A binder for this site has to cover exposed nonpolar side chains while accommodating the charged and polar groups scattered among them. The site is a mostly helical surface of an HTH hxlR-type domain-containing protein from Pseudomonadota, and the binder is a nanobody. All structures and effects on binding here are computed predictions, not measurements.

Target: MRDVLDRIGDQWSMLVLSSLWEGTKRFNELGRQIGDISKQMLSRTLRRLEQDGFVRRTVYAEVPPRVEYELTDLGRSFMEPMRALVVWADENHAAIRAARNHYQD

Starting nanobody: QLQLVESGGGLVQPGGSLRLSCEASGFISSIGVVYWYRQAPGKQRELVAFIWSGGRTKYADSVKGRFTISRDNAKNTVYLQMNSLRPEDTAIYYCVTLKFVEKRLRTYWGKGTPVTVSS

Numbering is sequential along each chain, not by antibody convention. Each step alters the incumbent, the best nanobody so far, and is compared with it.

## Step 1: Trp52Ile and Lys103Trp

Q: Trp52 in CDR2 rests against the target's Trp21 and Arg76, while Lys103 in CDR3 forms a salt bridge with target Asp36. What do Trp52Ile and Lys103Trp do together?

A: Predicted affinity falls, and the starting design stays. No reliable binding geometry emerges, and neither substitution can be singled out.

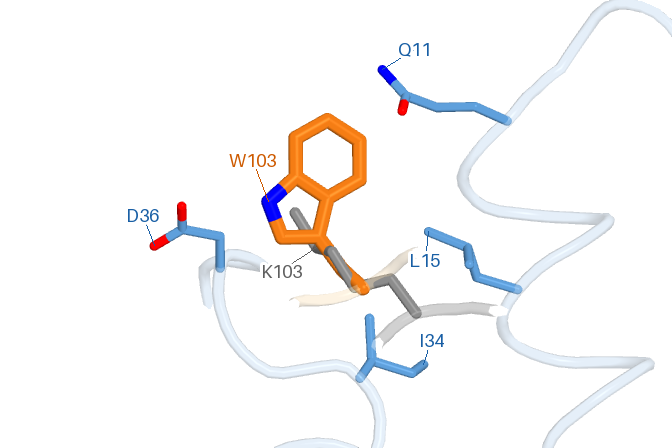
Lys103Trp, with the old side chain gray, the new one orange, and target Gln11, Leu15, Ile34 and Asp36 blue. Only one of the repeated predictions is pictured each time, with dashes for its possible hydrogen bonds; only those that persist from model to model count as bonds in the text.

## Step 2: Lys99Arg

Q: Lys99 in CDR3 lies against target Glu22 and pairs with its charge. How does Lys99Arg fare?

A: Predicted affinity is essentially unchanged, so the incumbent stands. Arginine keeps both interactions, suggesting that either positive side chain serves.

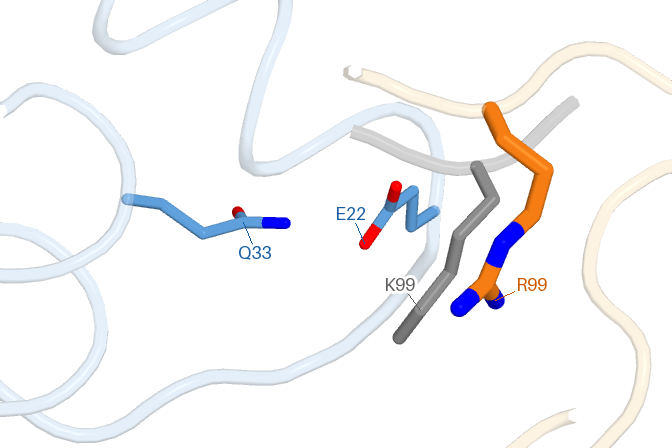
Lys99Arg beside target Glu22 and Gln33.

## Step 3: Trp52Val

Q: Trp52Val puts a small branched side chain where the indole ring meets target Trp21 and Arg76. What follows?

A: The variant is predicted to bind worse and is set aside. Its placement is uncertain, but valine probably cannot cover the same surface.

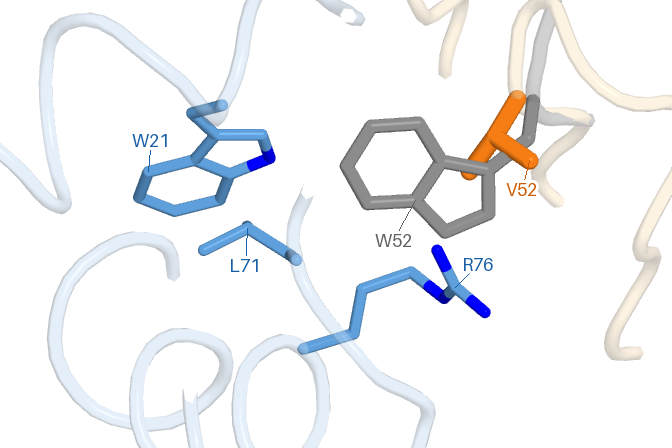
Trp52Val overlaid on the incumbent's pose, near target Trp21, Leu71 and Arg76.

## Step 4: Trp52Val and Lys103Gly

Q: What if Trp52Val, facing target Trp21 and Arg76, comes with Lys103Gly, at the residue paired with target Asp36?

A: The pair is predicted to diminish binding and is dropped. There is no dependable model of the complex, and since Trp52Val is unfavorable alone, glycine's share is unclear.

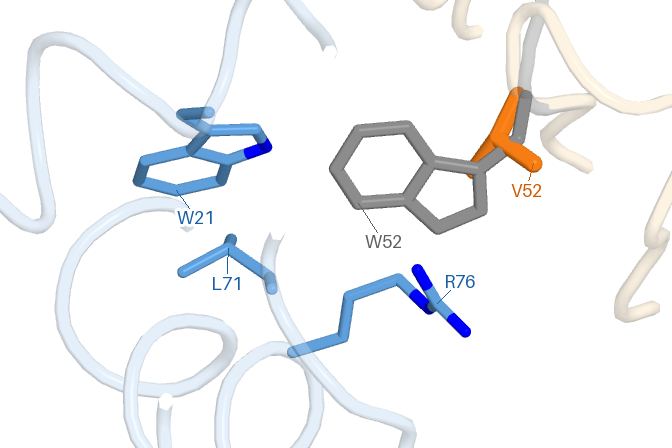
Trp52Val superimposed on the incumbent's pose, with target Trp21, Leu71 and Arg76.

## Step 5: Leu98Ile and Lys99Arg

Q: In CDR3, Leu98 touches target Trp21 and Arg83, and Lys99 pairs with target Glu22. What comes of Leu98Ile with Lys99Arg?

A: Predicted affinity rises sharply, and both are carried forward. Ile98 keeps leucine's partners and adds target Val86, Arg99 retains the salt bridge, and the binder's Trp52 now reaches target Leu71. Because Lys99Arg alone is neutral, isoleucine, which branches nearer the backbone, is the likelier cause.

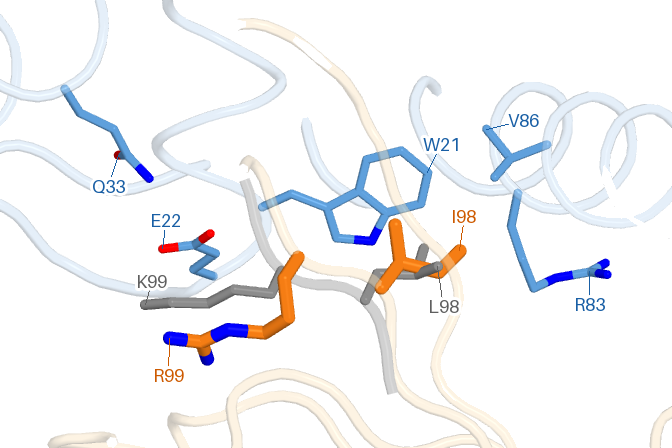
Leu98Ile and Lys99Arg among target Trp21, Glu22, Gln33, Arg83 and Val86.

## Step 6: Thr107Ile

Q: Thr107 in CDR3 touches target Asp90 and hydrogen-bonds to it. What is the effect of Thr107Ile?

A: It is predicted to boost binding and joins the incumbent. Isoleucine still touches Asp90 and extends over the target's Val86 and Val87. Burying these nonpolar groups apparently outweighs the lost hydrogen bond.

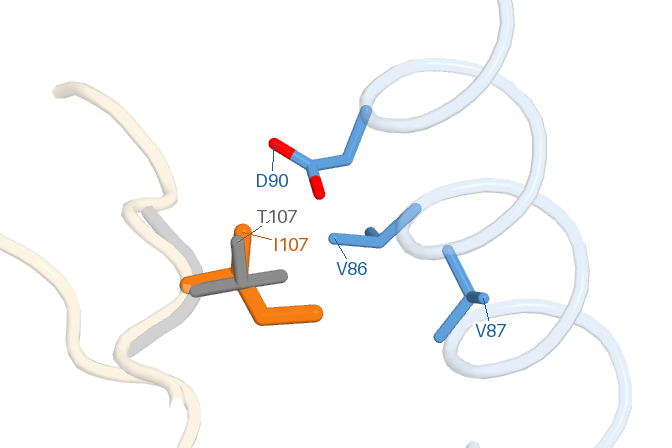
Thr107Ile with target Val86, Val87 and Asp90.

## Step 7: Phe100Val

Q: Phe100 in CDR3 contacts target Leu15, Ser18, Ser19, Gln33 and Ile34, and its backbone hydrogen-bonds to target Glu22 and Gln33. How does Phe100Val compare?

A: Predicted affinity falls, so the incumbent stays. Valine preserves the backbone bonds but seems too short to reach Leu15. The binder's Trp52 and Ile98 also lose some packing.

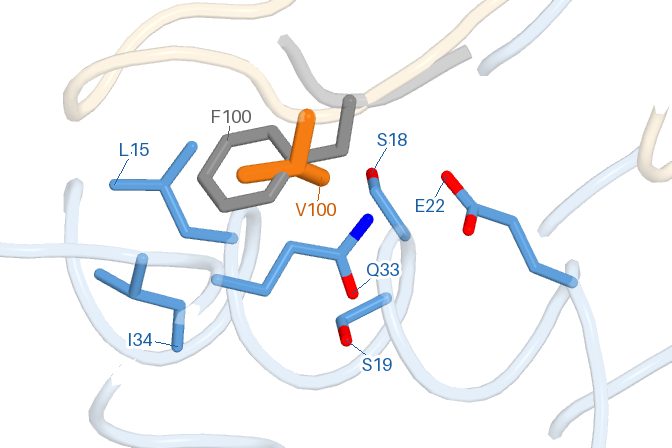
Phe100Val among target Leu15, Ser18, Ser19, Gln33 and Ile34.

## Step 8: Trp52Gly

Q: The binder's Trp52 now meets target Trp21, Leu71, Arg76 and Met79. What does Trp52Gly do?

A: It is predicted to destabilize the complex severely and is rejected. The nanobody cannot be placed reliably, plausibly because glycine leaves this largely nonpolar patch uncovered.

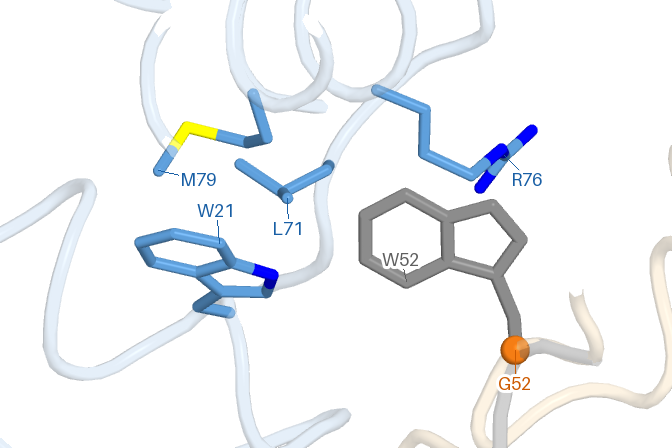
Trp52Gly overlaid on the incumbent's pose, near target Trp21, Leu71, Arg76 and Met79.

## Step 9: Val33Tyr

Q: Val33 in CDR1 sits against target Trp21. What happens when Val33Tyr brings an aromatic ring there?

A: Predicted affinity falls steeply, and valine stays. No trustworthy arrangement results, so crowding by the larger ring is only a possible explanation.

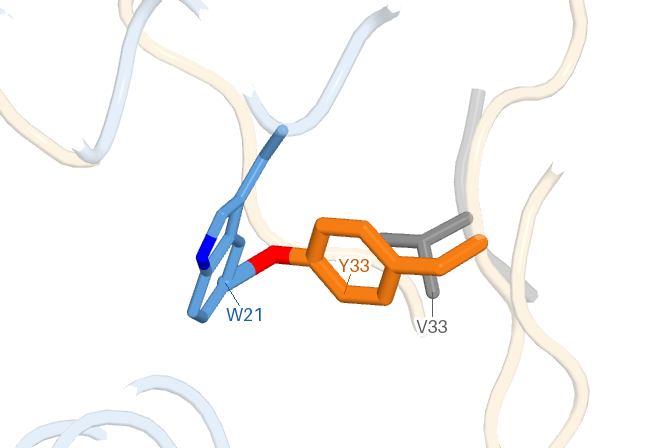
Val33Tyr next to target Trp21.

## Step 10: Tyr35Arg

Q: Tyr35 in CDR1 hydrogen-bonds to target Trp21 and leans on target Arg83. How does Tyr35Arg fare?

A: This variant is predicted to bind far worse and is discarded. Its contacts are unresolved, though a positive charge beside Arg83 may be repelled.

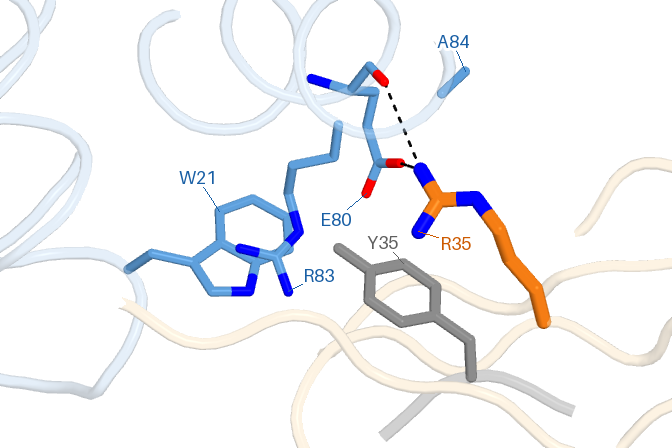
Tyr35Arg near target Trp21, Glu80, Arg83 and Ala84.

## Step 11: Phe100Leu

Q: The binder's Phe100 still lies among target Leu15, Ser18, Ser19, Gln33 and Ile34. What does Phe100Leu bring?

A: It is predicted to stabilize the complex and is kept. Leucine gives up Ile34 but retains the backbone bonds and, unlike valine, reaches Leu15. The binder's Lys103 also settles against Leu15, and its Leu105 against target Val86. Leucine may offer enough length with less bulk.

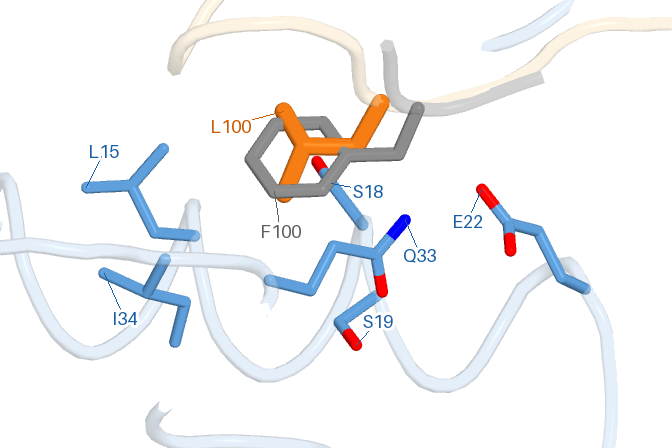
Phe100Leu among target Leu15, Ser18, Ser19, Gln33 and Ile34.

## Step 12: Ile98Leu

Q: The binder's Ile98 spans target Trp21, Arg83 and Val86. With its neighbor Arg99 left in place, what does Ile98Leu do?

A: Predicted affinity falls by a wide margin, so isoleucine remains. Leucine touches Trp21 and Val86 but loses Arg83. The two are isomers, which points to shape and supports crediting Ile98 in step 5.

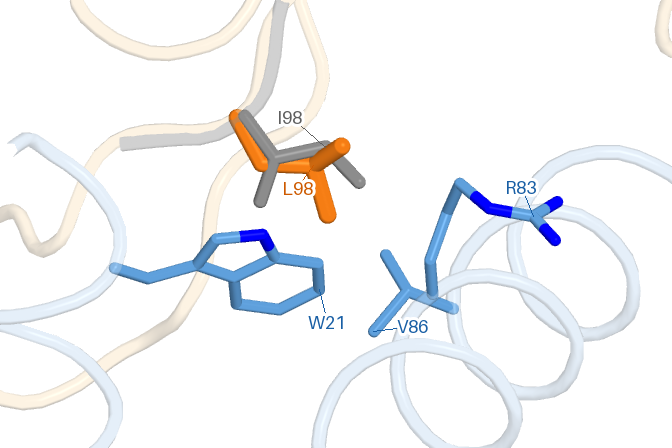
Ile98Leu with target Trp21, Arg83 and Val86.

## Step 13: Gly32Asn

Q: Gly32 in CDR1 just grazes target Glu22. What follows from Gly32Asn?

A: It is predicted to diminish binding greatly and is not kept. Asparagine contacts Glu22 and hydrogen-bonds to its backbone, but the binder's Val33 loses target Trp21 and its Trp52 loses target Met79. A side chain here may nudge the nanobody out of position.

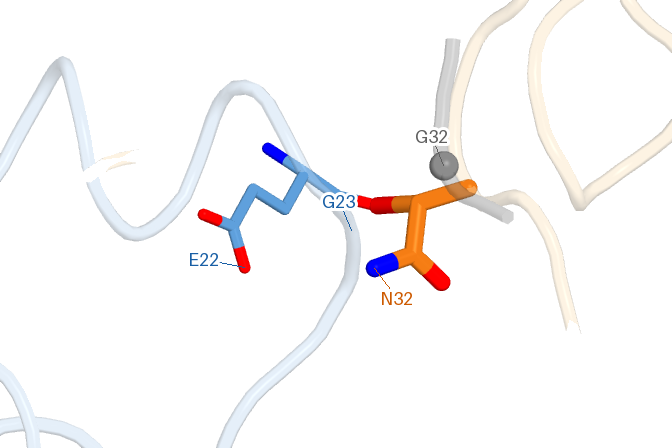
Gly32Asn beside target Glu22 and Gly23.

## Step 14: Ser53Gln

Q: Ser53 in CDR2 makes only glancing contact with target Glu22 and Gly23. How does Ser53Gln compare?

A: Predicted binding stays about level, and serine is retained. Glutamine meets Gly23 and hydrogen-bonds to the backbone of target Thr24, perhaps gaining only what it loses in bonds to water.

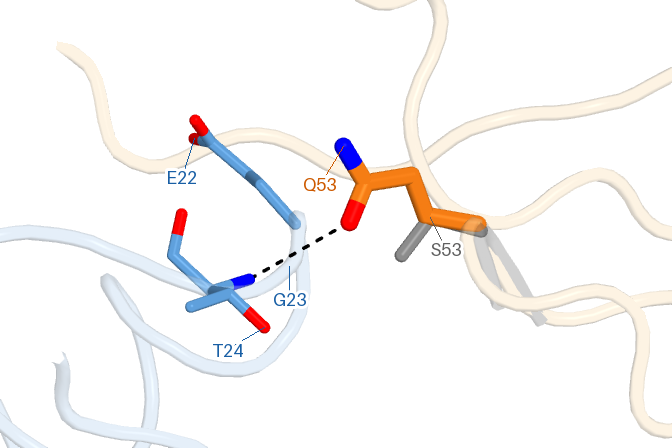
Ser53Gln near target Glu22, Gly23 and Thr24.

## Step 15: Trp52Gln

Q: Trp52Gln swaps the ring contacting target Trp21, Leu71, Arg76 and Met79 for a flexible amide. What is the result?

A: Predicted affinity falls, and tryptophan stays. Of those partners glutamine keeps only Arg76, suggesting that the patch needs a broad nonpolar face.

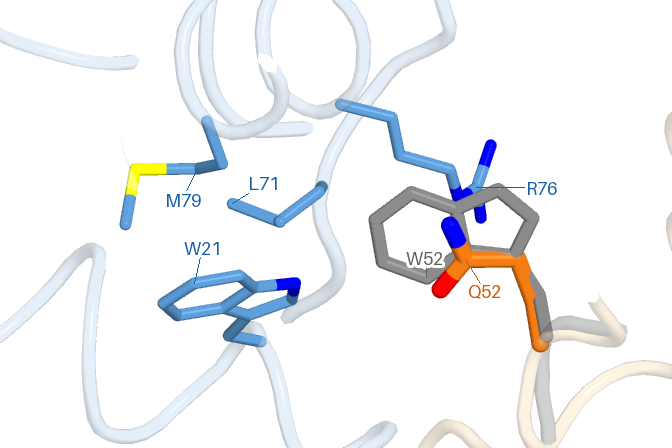
Trp52Gln with target Trp21, Leu71, Arg76 and Met79.

## Step 16: Gly32Tyr

Q: Gly32Tyr places a ring where the binder lightly brushes target Glu22. What happens?

A: The variant is predicted to bind much worse and is dropped. Tyrosine lies against Glu22, while the binder's Trp52 loses target Leu71 and Met79. As with asparagine, local contact seems to come at the expense of packing elsewhere.

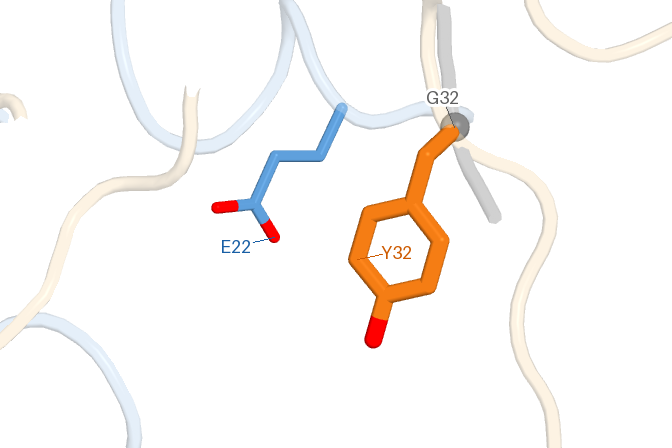
Gly32Tyr beside target Glu22.

## What the predictions favor

The best design of the series carries Leu98Ile, Lys99Arg, Phe100Leu and Thr107Ile. It is predicted to bind far better than the start, with a confidently modelled interface.

Final nanobody: QLQLVESGGGLVQPGGSLRLSCEASGFISSIGVVYWYRQAPGKQRELVAFIWSGGRTKYADSVKGRFTISRDNAKNTVYLQMNSLRPEDTAIYYCVTIRLVEKRLRIYWGKGTPVTVSS

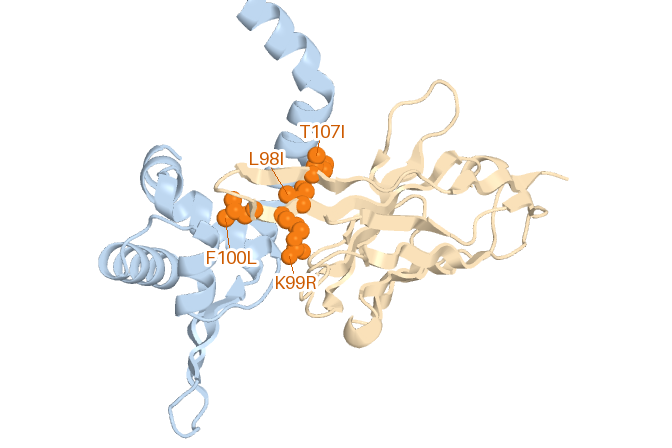
The final complex, with the target pale blue, the binder pale orange and side chains that differ from the start as orange spheres.

The predictions favor a binder that surrounds the target's Trp21 with well-fitted side chains: a broad tryptophan at 52, a compact valine at 33, a hydrogen-bonding tyrosine at 35 and a β-branched isoleucine at 98. They also favor leucine at 100, reaching target Leu15, and isoleucine at 107, covering target Val86 and Val87.

Either lysine or arginine at 99 complements target Glu22. The binder's Arg56, Lys58 and Lys103 form modelled salt bridges with target Asp73, Glu80 and Asp36, respectively, though no step isolates their value.

The predictions argue against shrinking binder position 52, shortening 100 to valine, or placing leucine at 98, tyrosine at 33 or arginine at 35. At 32 they favor keeping glycine, since both larger residues tried gain contact with target Glu22 while nonpolar packing is lost elsewhere.